Biochemist: The target is a HicB family toxin-antitoxin protein from Bacillota, with this sequence: MLHIYPAIFYHQNDDSYTVIFPDLNHLATEGENLEDAMAMATDCLAGYIHTMKAEHTKLPAPTPLEQVDLSAEDEEGEDYSDERGRFVSLVSVDVESYARTHFNKSVKKTLSIPRWMNDLAVARSINFSKTLQNALRRELGIEA

The starting minibinder is: MSESEELVKLIFEIAKSGKSVTRFIRRFRKVLEKNGIKVVDFAPVFKLIALGGRISDIVDEYIAKVLEKFSKLSEEQKKKILEFLREFLESN

Structural biologist: Every structure and binding outcome here comes from computation rather than experimental measurement.

Biochemist: What's the likely effect of the binder mutation A50Q?

Structural biologist: Likely a large loss in binding. A50, in helix 3, rests against target L27 and makes a backbone hydrogen bond to target N25. With glutamine, the binder has no reliably predicted placement, which suggests that this spot has room only for a small side chain.

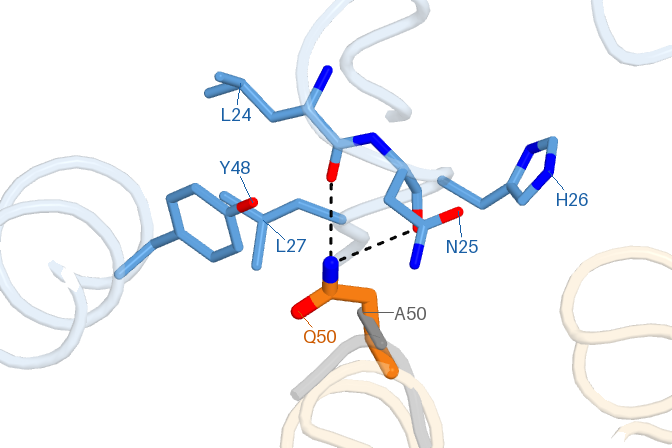
A50Q near target N25 and L27, with the old side chain gray, the new one orange and target residues blue. Throughout, dashed lines are the polar contacts of just the one model drawn; the text counts only contacts that most of the models share.

Biochemist: Is I25Y expected to enhance or reduce affinity?

Structural biologist: It's expected to reduce it. I25, in helix 2, touches target A28. Tyrosine also reaches target I20 and hydrogen-bonds to target T18, but binder R29 loses its own bond to T18, and binder R26 its salt bridge to target E83. The ring may gain contacts at its neighbors' expense.

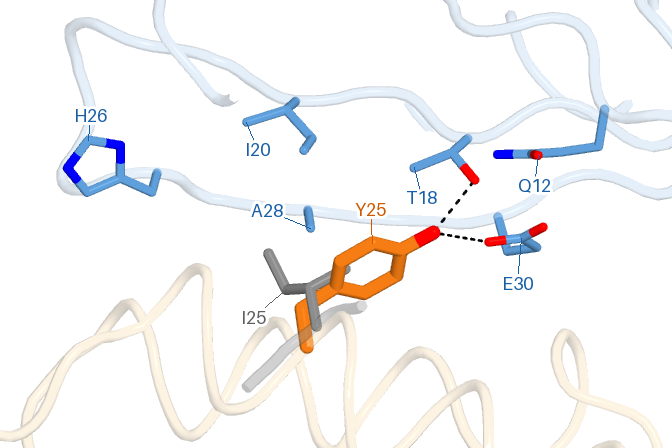
I25Y beside target T18, I20 and A28.

Biochemist: Imagine a variant differing from the parent sequence, our best so far, only by F46L, V59N and I63D. How would its affinity compare?

Structural biologist: Its predicted affinity is far lower. In helix 3, leucine keeps F46's contact with target A28 and adds T29. In helix 4, V59 and I63 only graze target T51 and I142, and their replacements find no lasting partner. Polar groups there might disturb the binder's own packing, but no single mutation can be blamed.

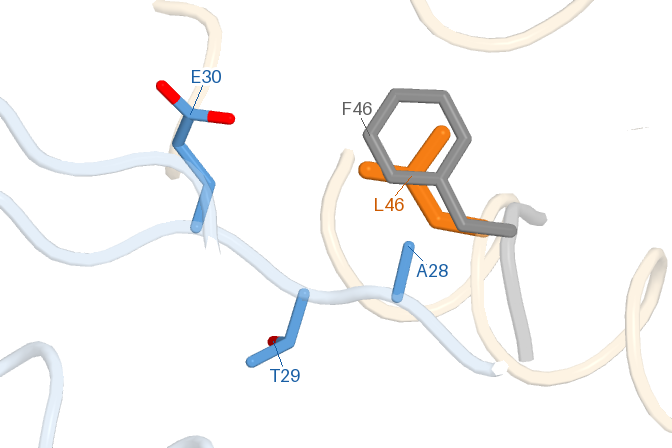
F46L against target A28, T29 and E30.

Biochemist: Does D57L compromise binding relative to the parent sequence?

Structural biologist: No, it's predicted to match it. D57, in helix 4, hydrogen-bonds to target H50, whereas leucine just brushes target F103 and K105. That bond appears dispensable.

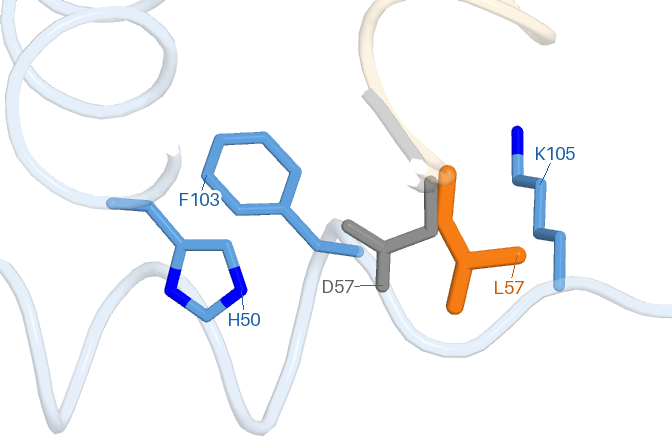
D57L near target H50, F103 and K105.

Biochemist: If K47E were made, would binding suffer?

Structural biologist: No, predicted binding improves. Either side chain on helix 3 lies against target L27 and C44, but glutamate adds a hydrogen bond to target T29, and binder S20 gains one to target E75. These gains may outweigh the nearby negative charge of target D43. K47E joins the parent sequence.

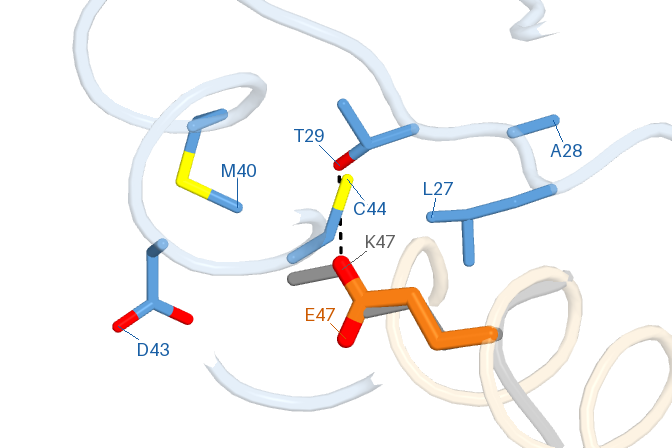
K47E among target L27, T29, D43 and C44.

Biochemist: What's the likely effect of A43H?

Structural biologist: Likely no real change. A43, in helix 3, touches target T29 and E30. Histidine hydrogen-bonds to that threonine and reaches target M40, while binder S20 loses its bond to target E75. The larger residue seems to fit without benefit, so alanine stays.

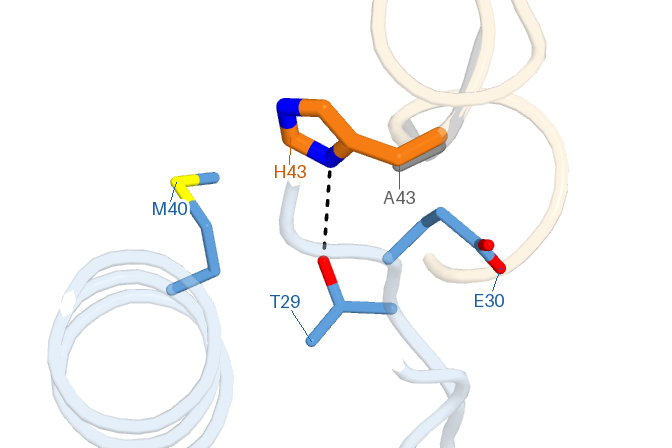
A43H beside target T29, E30 and M40.

Biochemist: Is R54K expected to be affinity-enhancing or affinity-reducing?

Structural biologist: Expected to be neither. Binder R54, in a loop, lies along target T51, M52 and E55, forming a salt bridge with the last. Lysine touches target M52, E55 and T57 without the bridge, so that pairing looks optional. Arginine stays.

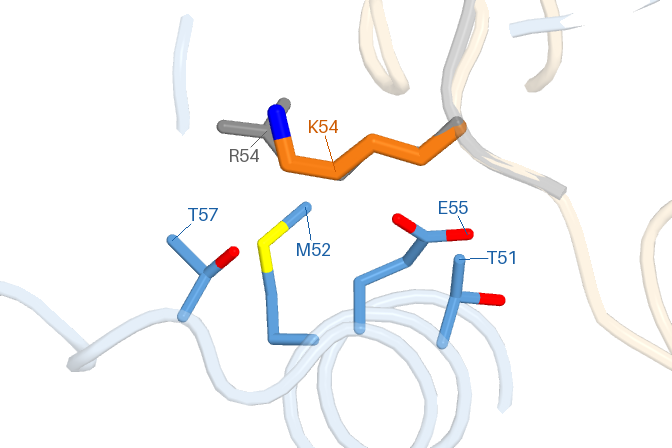
R54K near target T51, M52, E55 and T57.

Biochemist: Imagine the parent sequence with only D57E changed. How would its affinity compare?

Structural biologist: Predicted affinity is comparable. The longer acid gives up the hydrogen bond to target H50 and only skims that residue and target F103. As with leucine, losing the bond seems to cost little.

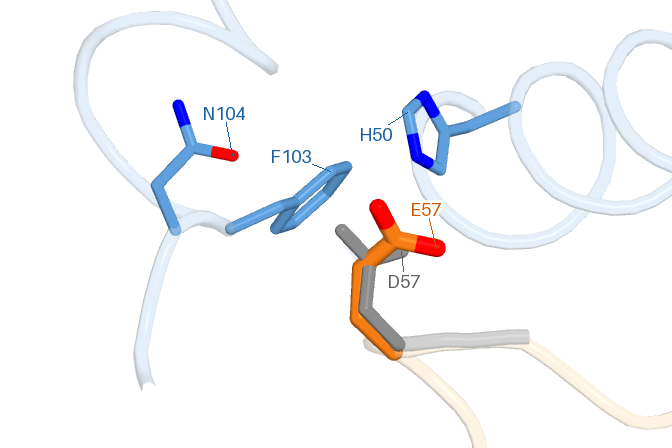
D57E near target H50, F103 and N104.

Biochemist: Do I25R, K30I and G53Y together compromise binding?

Structural biologist: Yes, severely, in the prediction. Arginine keeps I25's contact with target I20 but loses A28. K30I removes helix 2's salt bridge to target E78. Binder G53, in a loop, grazes target A144, while tyrosine holds no contact. Charge in a nonpolar patch, the missing bridge or lost glycine flexibility could each contribute.

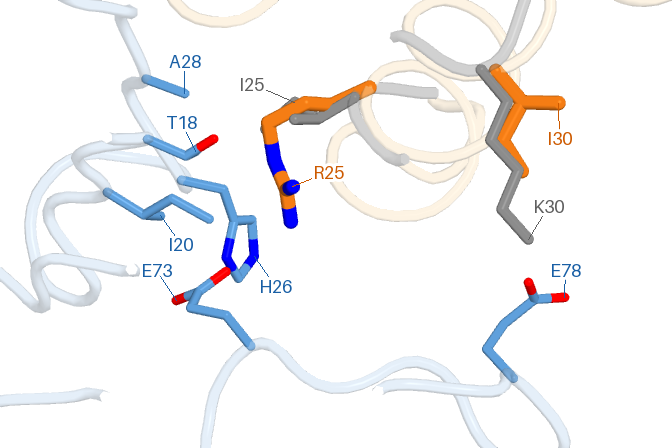
I25R and K30I with target I20, A28 and E78.

Biochemist: If F12R were made, would binding suffer?

Structural biologist: No, it's predicted to improve. F12, in helix 1, leans on target I142, whereas arginine has no consistent partner in this variant. Elsewhere, binder F46 gains contact with target T29, and two hydrogen bonds disappear. The contacts don't explain the gain. F12R is carried forward.

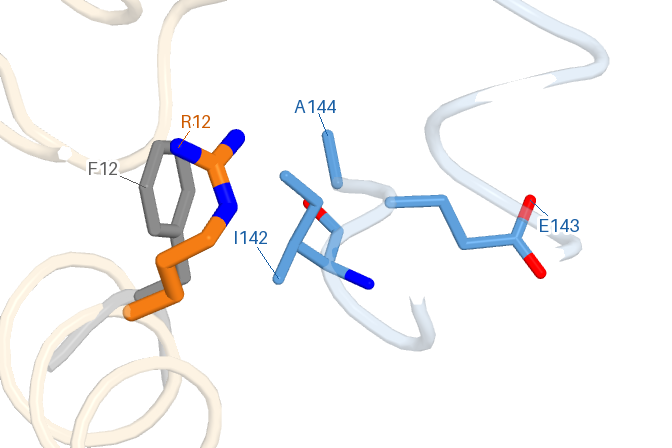
F12R near target I142, E143 and A144.

Biochemist: What's the likely effect of combining L51F, I58V and Y62R?

Structural biologist: Likely a gain in binding. In helix 3, phenylalanine keeps L51's contacts with target Y48 and T51 and adds G47, whose lack of a side chain may leave room for a ring. In helix 4, valine retains target G47 and F103 but loses H50. Binder Y62 hardly reaches target D43, while arginine forms a salt bridge with it, perhaps offsetting the repulsion from binder E47. The credit can't be divided, and all three enter the parent sequence.

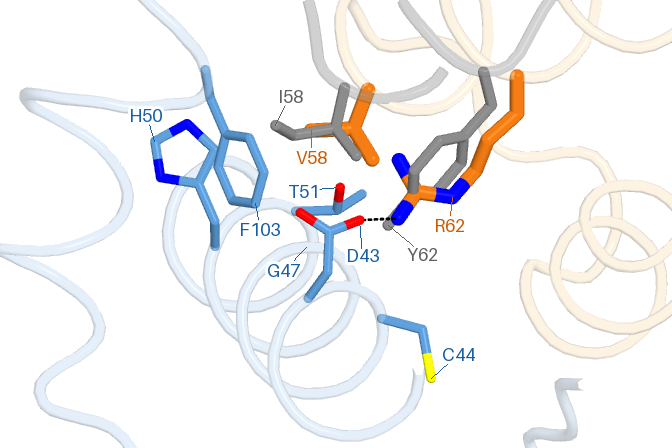
I58V and Y62R with target D43, G47, H50 and F103.

Biochemist: Are F46L, D60S and R62P together expected to enhance or reduce affinity?

Structural biologist: They're expected to reduce it greatly. Leucine keeps target A28 and T29 but drops E30. Binder D60 and R62 give up their salt bridges to target R137 and D43, and proline may also distort helix 4. Both variants containing F46L fare badly, though neither isolates it.

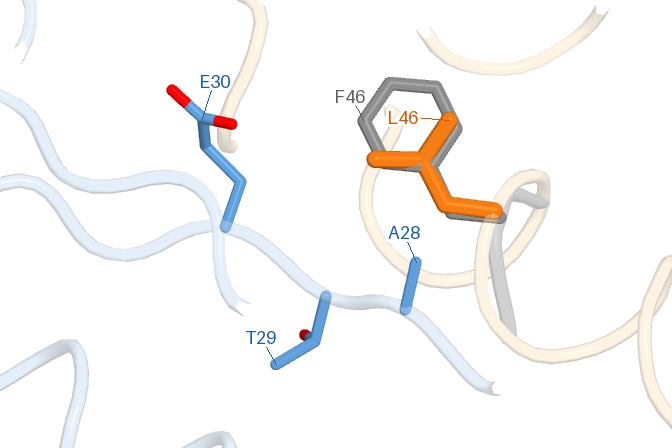
F46L beside target A28, T29 and E30.

Biochemist: Imagine D57E alone on the current parent sequence. How would affinity compare?

Structural biologist: It's modelled as roughly unchanged. Binder D57 now forms a salt bridge with target R137. Glutamate trades that for a hydrogen bond to target H50 and contact with N104, apparently an even exchange. Aspartate stays.

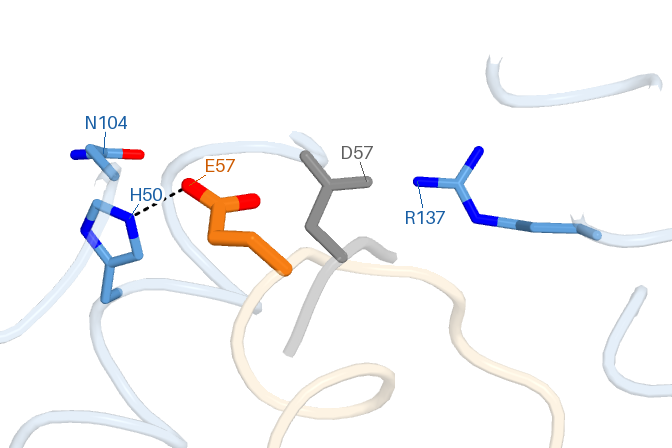
D57E among target H50, N104 and R137.

Biochemist: Does R29W compromise binding relative to the parent sequence?

Structural biologist: Yes, the predicted loss is large. From helix 2, R29 touches target Q12, hydrogen-bonds to target S16 and T18, and pairs with target E30. Tryptophan retains only the Q12 contact. The binder shifts, and its D57 and D60 lose their bridges to target R137. Arginine's charge and multiple hydrogen-bond donors probably anchor the whole arrangement.

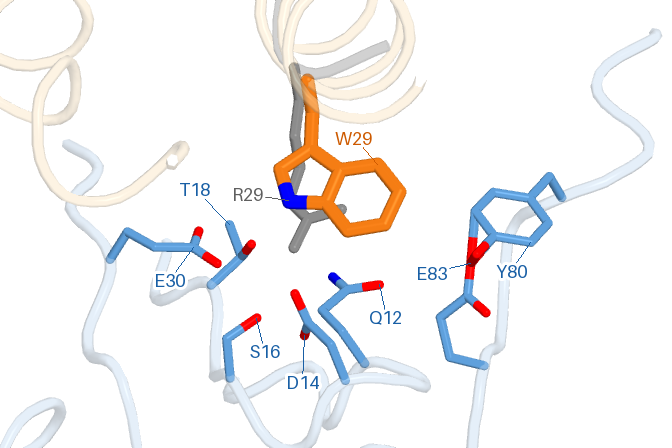
R29W facing target Q12, S16, T18 and E30.

Biochemist: If R12F, V21Y and V40N were made, would binding suffer?

Structural biologist: Yes, predicted binding suffers badly. Phenylalanine returns to target I142, replacing a hydrogen bond that R12 makes to its backbone in the current parent sequence. In helix 2, tyrosine keeps V21's contact with target H26 and bonds to N25. In helix 3, V40 lies across target E30, G31 and E32, while asparagine swaps some of that packing for hydrogen bonds to target D36 and the E30 backbone. Burying polar groups means shedding water, which new bonds may not repay. R12F also undoes an earlier gain, so the cause remains uncertain.

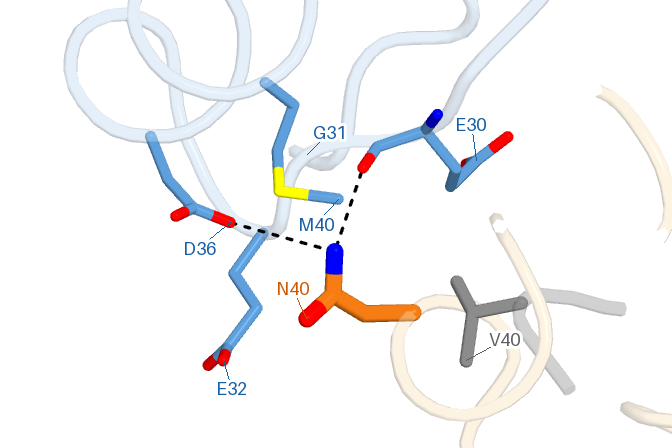
V40N against target E30, G31, E32 and D36.

Biochemist: What's the likely effect of V39E?

Structural biologist: Likely a large loss in binding. V39, in helix 3, sits against target E30. Glutamate makes no stable contact, and binder I25 comes away from target A28. Repulsion between the two acids is a plausible reason.

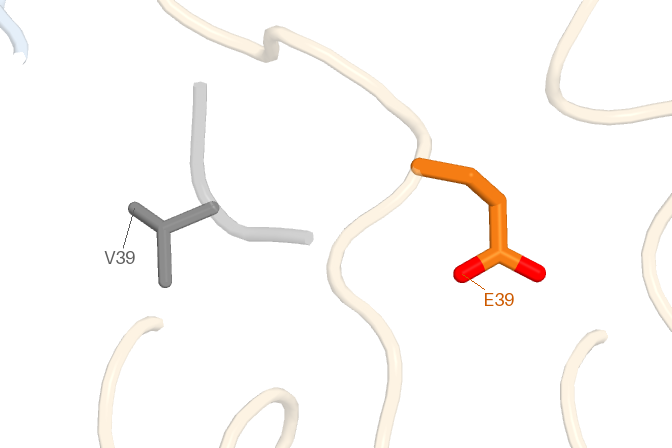
V39E, with the old binder laid onto the new pose and no target residue close enough to draw.

Biochemist: Is R23K expected to enhance or reduce affinity?

Structural biologist: It's expected to do neither. Both residues reach from helix 2 to form a salt bridge with target E75, so either positive side chain seems adequate. Arginine stays.

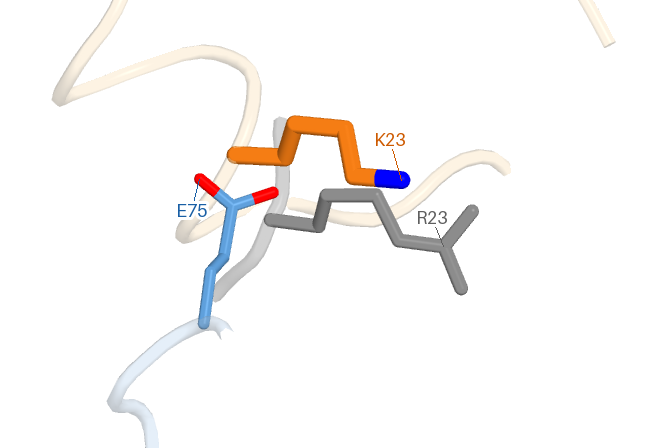
R23K beside target E75.

Biochemist: Imagine a variant differing only by V8N. How would its affinity compare?

Structural biologist: Computed affinity is about the same. V8, in helix 1, touches target A144, while asparagine hydrogen-bonds to the backbone of target G141 and E143. The target's tail seems to accept either chemistry, and valine stays.

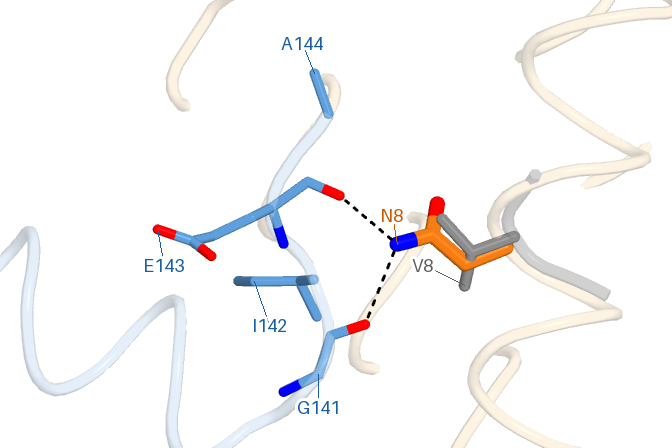
V8N near target G141, E143 and A144.

Biochemist: Which sequence is best overall?

Structural biologist: The one carrying F12R, K47E, L51F, I58V and Y62R, which is predicted to bind far better than the start, with a confidently modelled interface: MSESEELVKLIREIAKSGKSVTRFIRRFRKVLEKNGIKVVDFAPVFELIAFGGRISDVVDERIAKVLEKFSKLSEEQKKKILEFLREFLESN

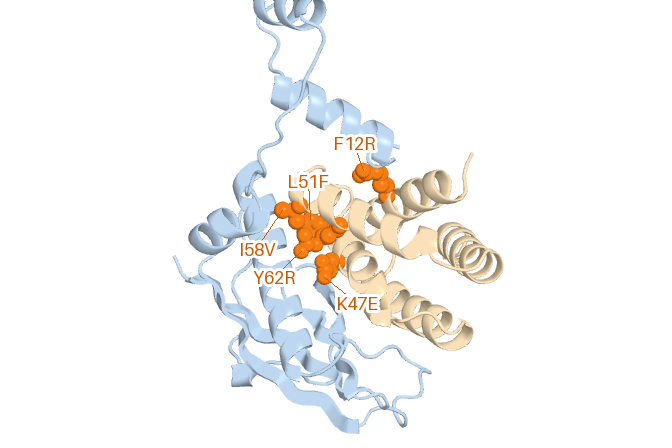
The final complex, with the target pale blue, the binder pale orange and side chains that differ from the start as orange spheres.

Biochemist: What does this target want from a binder?

Structural biologist: The predictions favor positive side chains facing its acids. The clearest case is binder R29 at target S16, T18 and E30. Binder residues 23, 26, 30 and 62 meet target E75, D74, E78 and D43 respectively, and lysine serves as well as arginine at 23. Binder position 47, however, prefers glutamate to lysine, probably for its bond to target T29, and position 12 prefers arginine to phenylalanine for unclear reasons.

They also favor compact nonpolar residues along the target's strand from L27 to E30, namely binder I25, V39 and A50. Binder V40, F46, F51 and V58 extend the packing and D60 pairs with target R137, though the evidence for these, as for K30 and R62, comes from combined mutations. Binder positions 8, 43, 54 and 57 tolerate the substitutions tried.

The binder changes to avoid, on these predictions, are bulk at 50, aromatic rings at 25 or 29 and an acid at 39, and more tentatively proline in helix 4 or polar residues at 59 and 63. An added hydrogen bond is not enough by itself to improve predicted binding.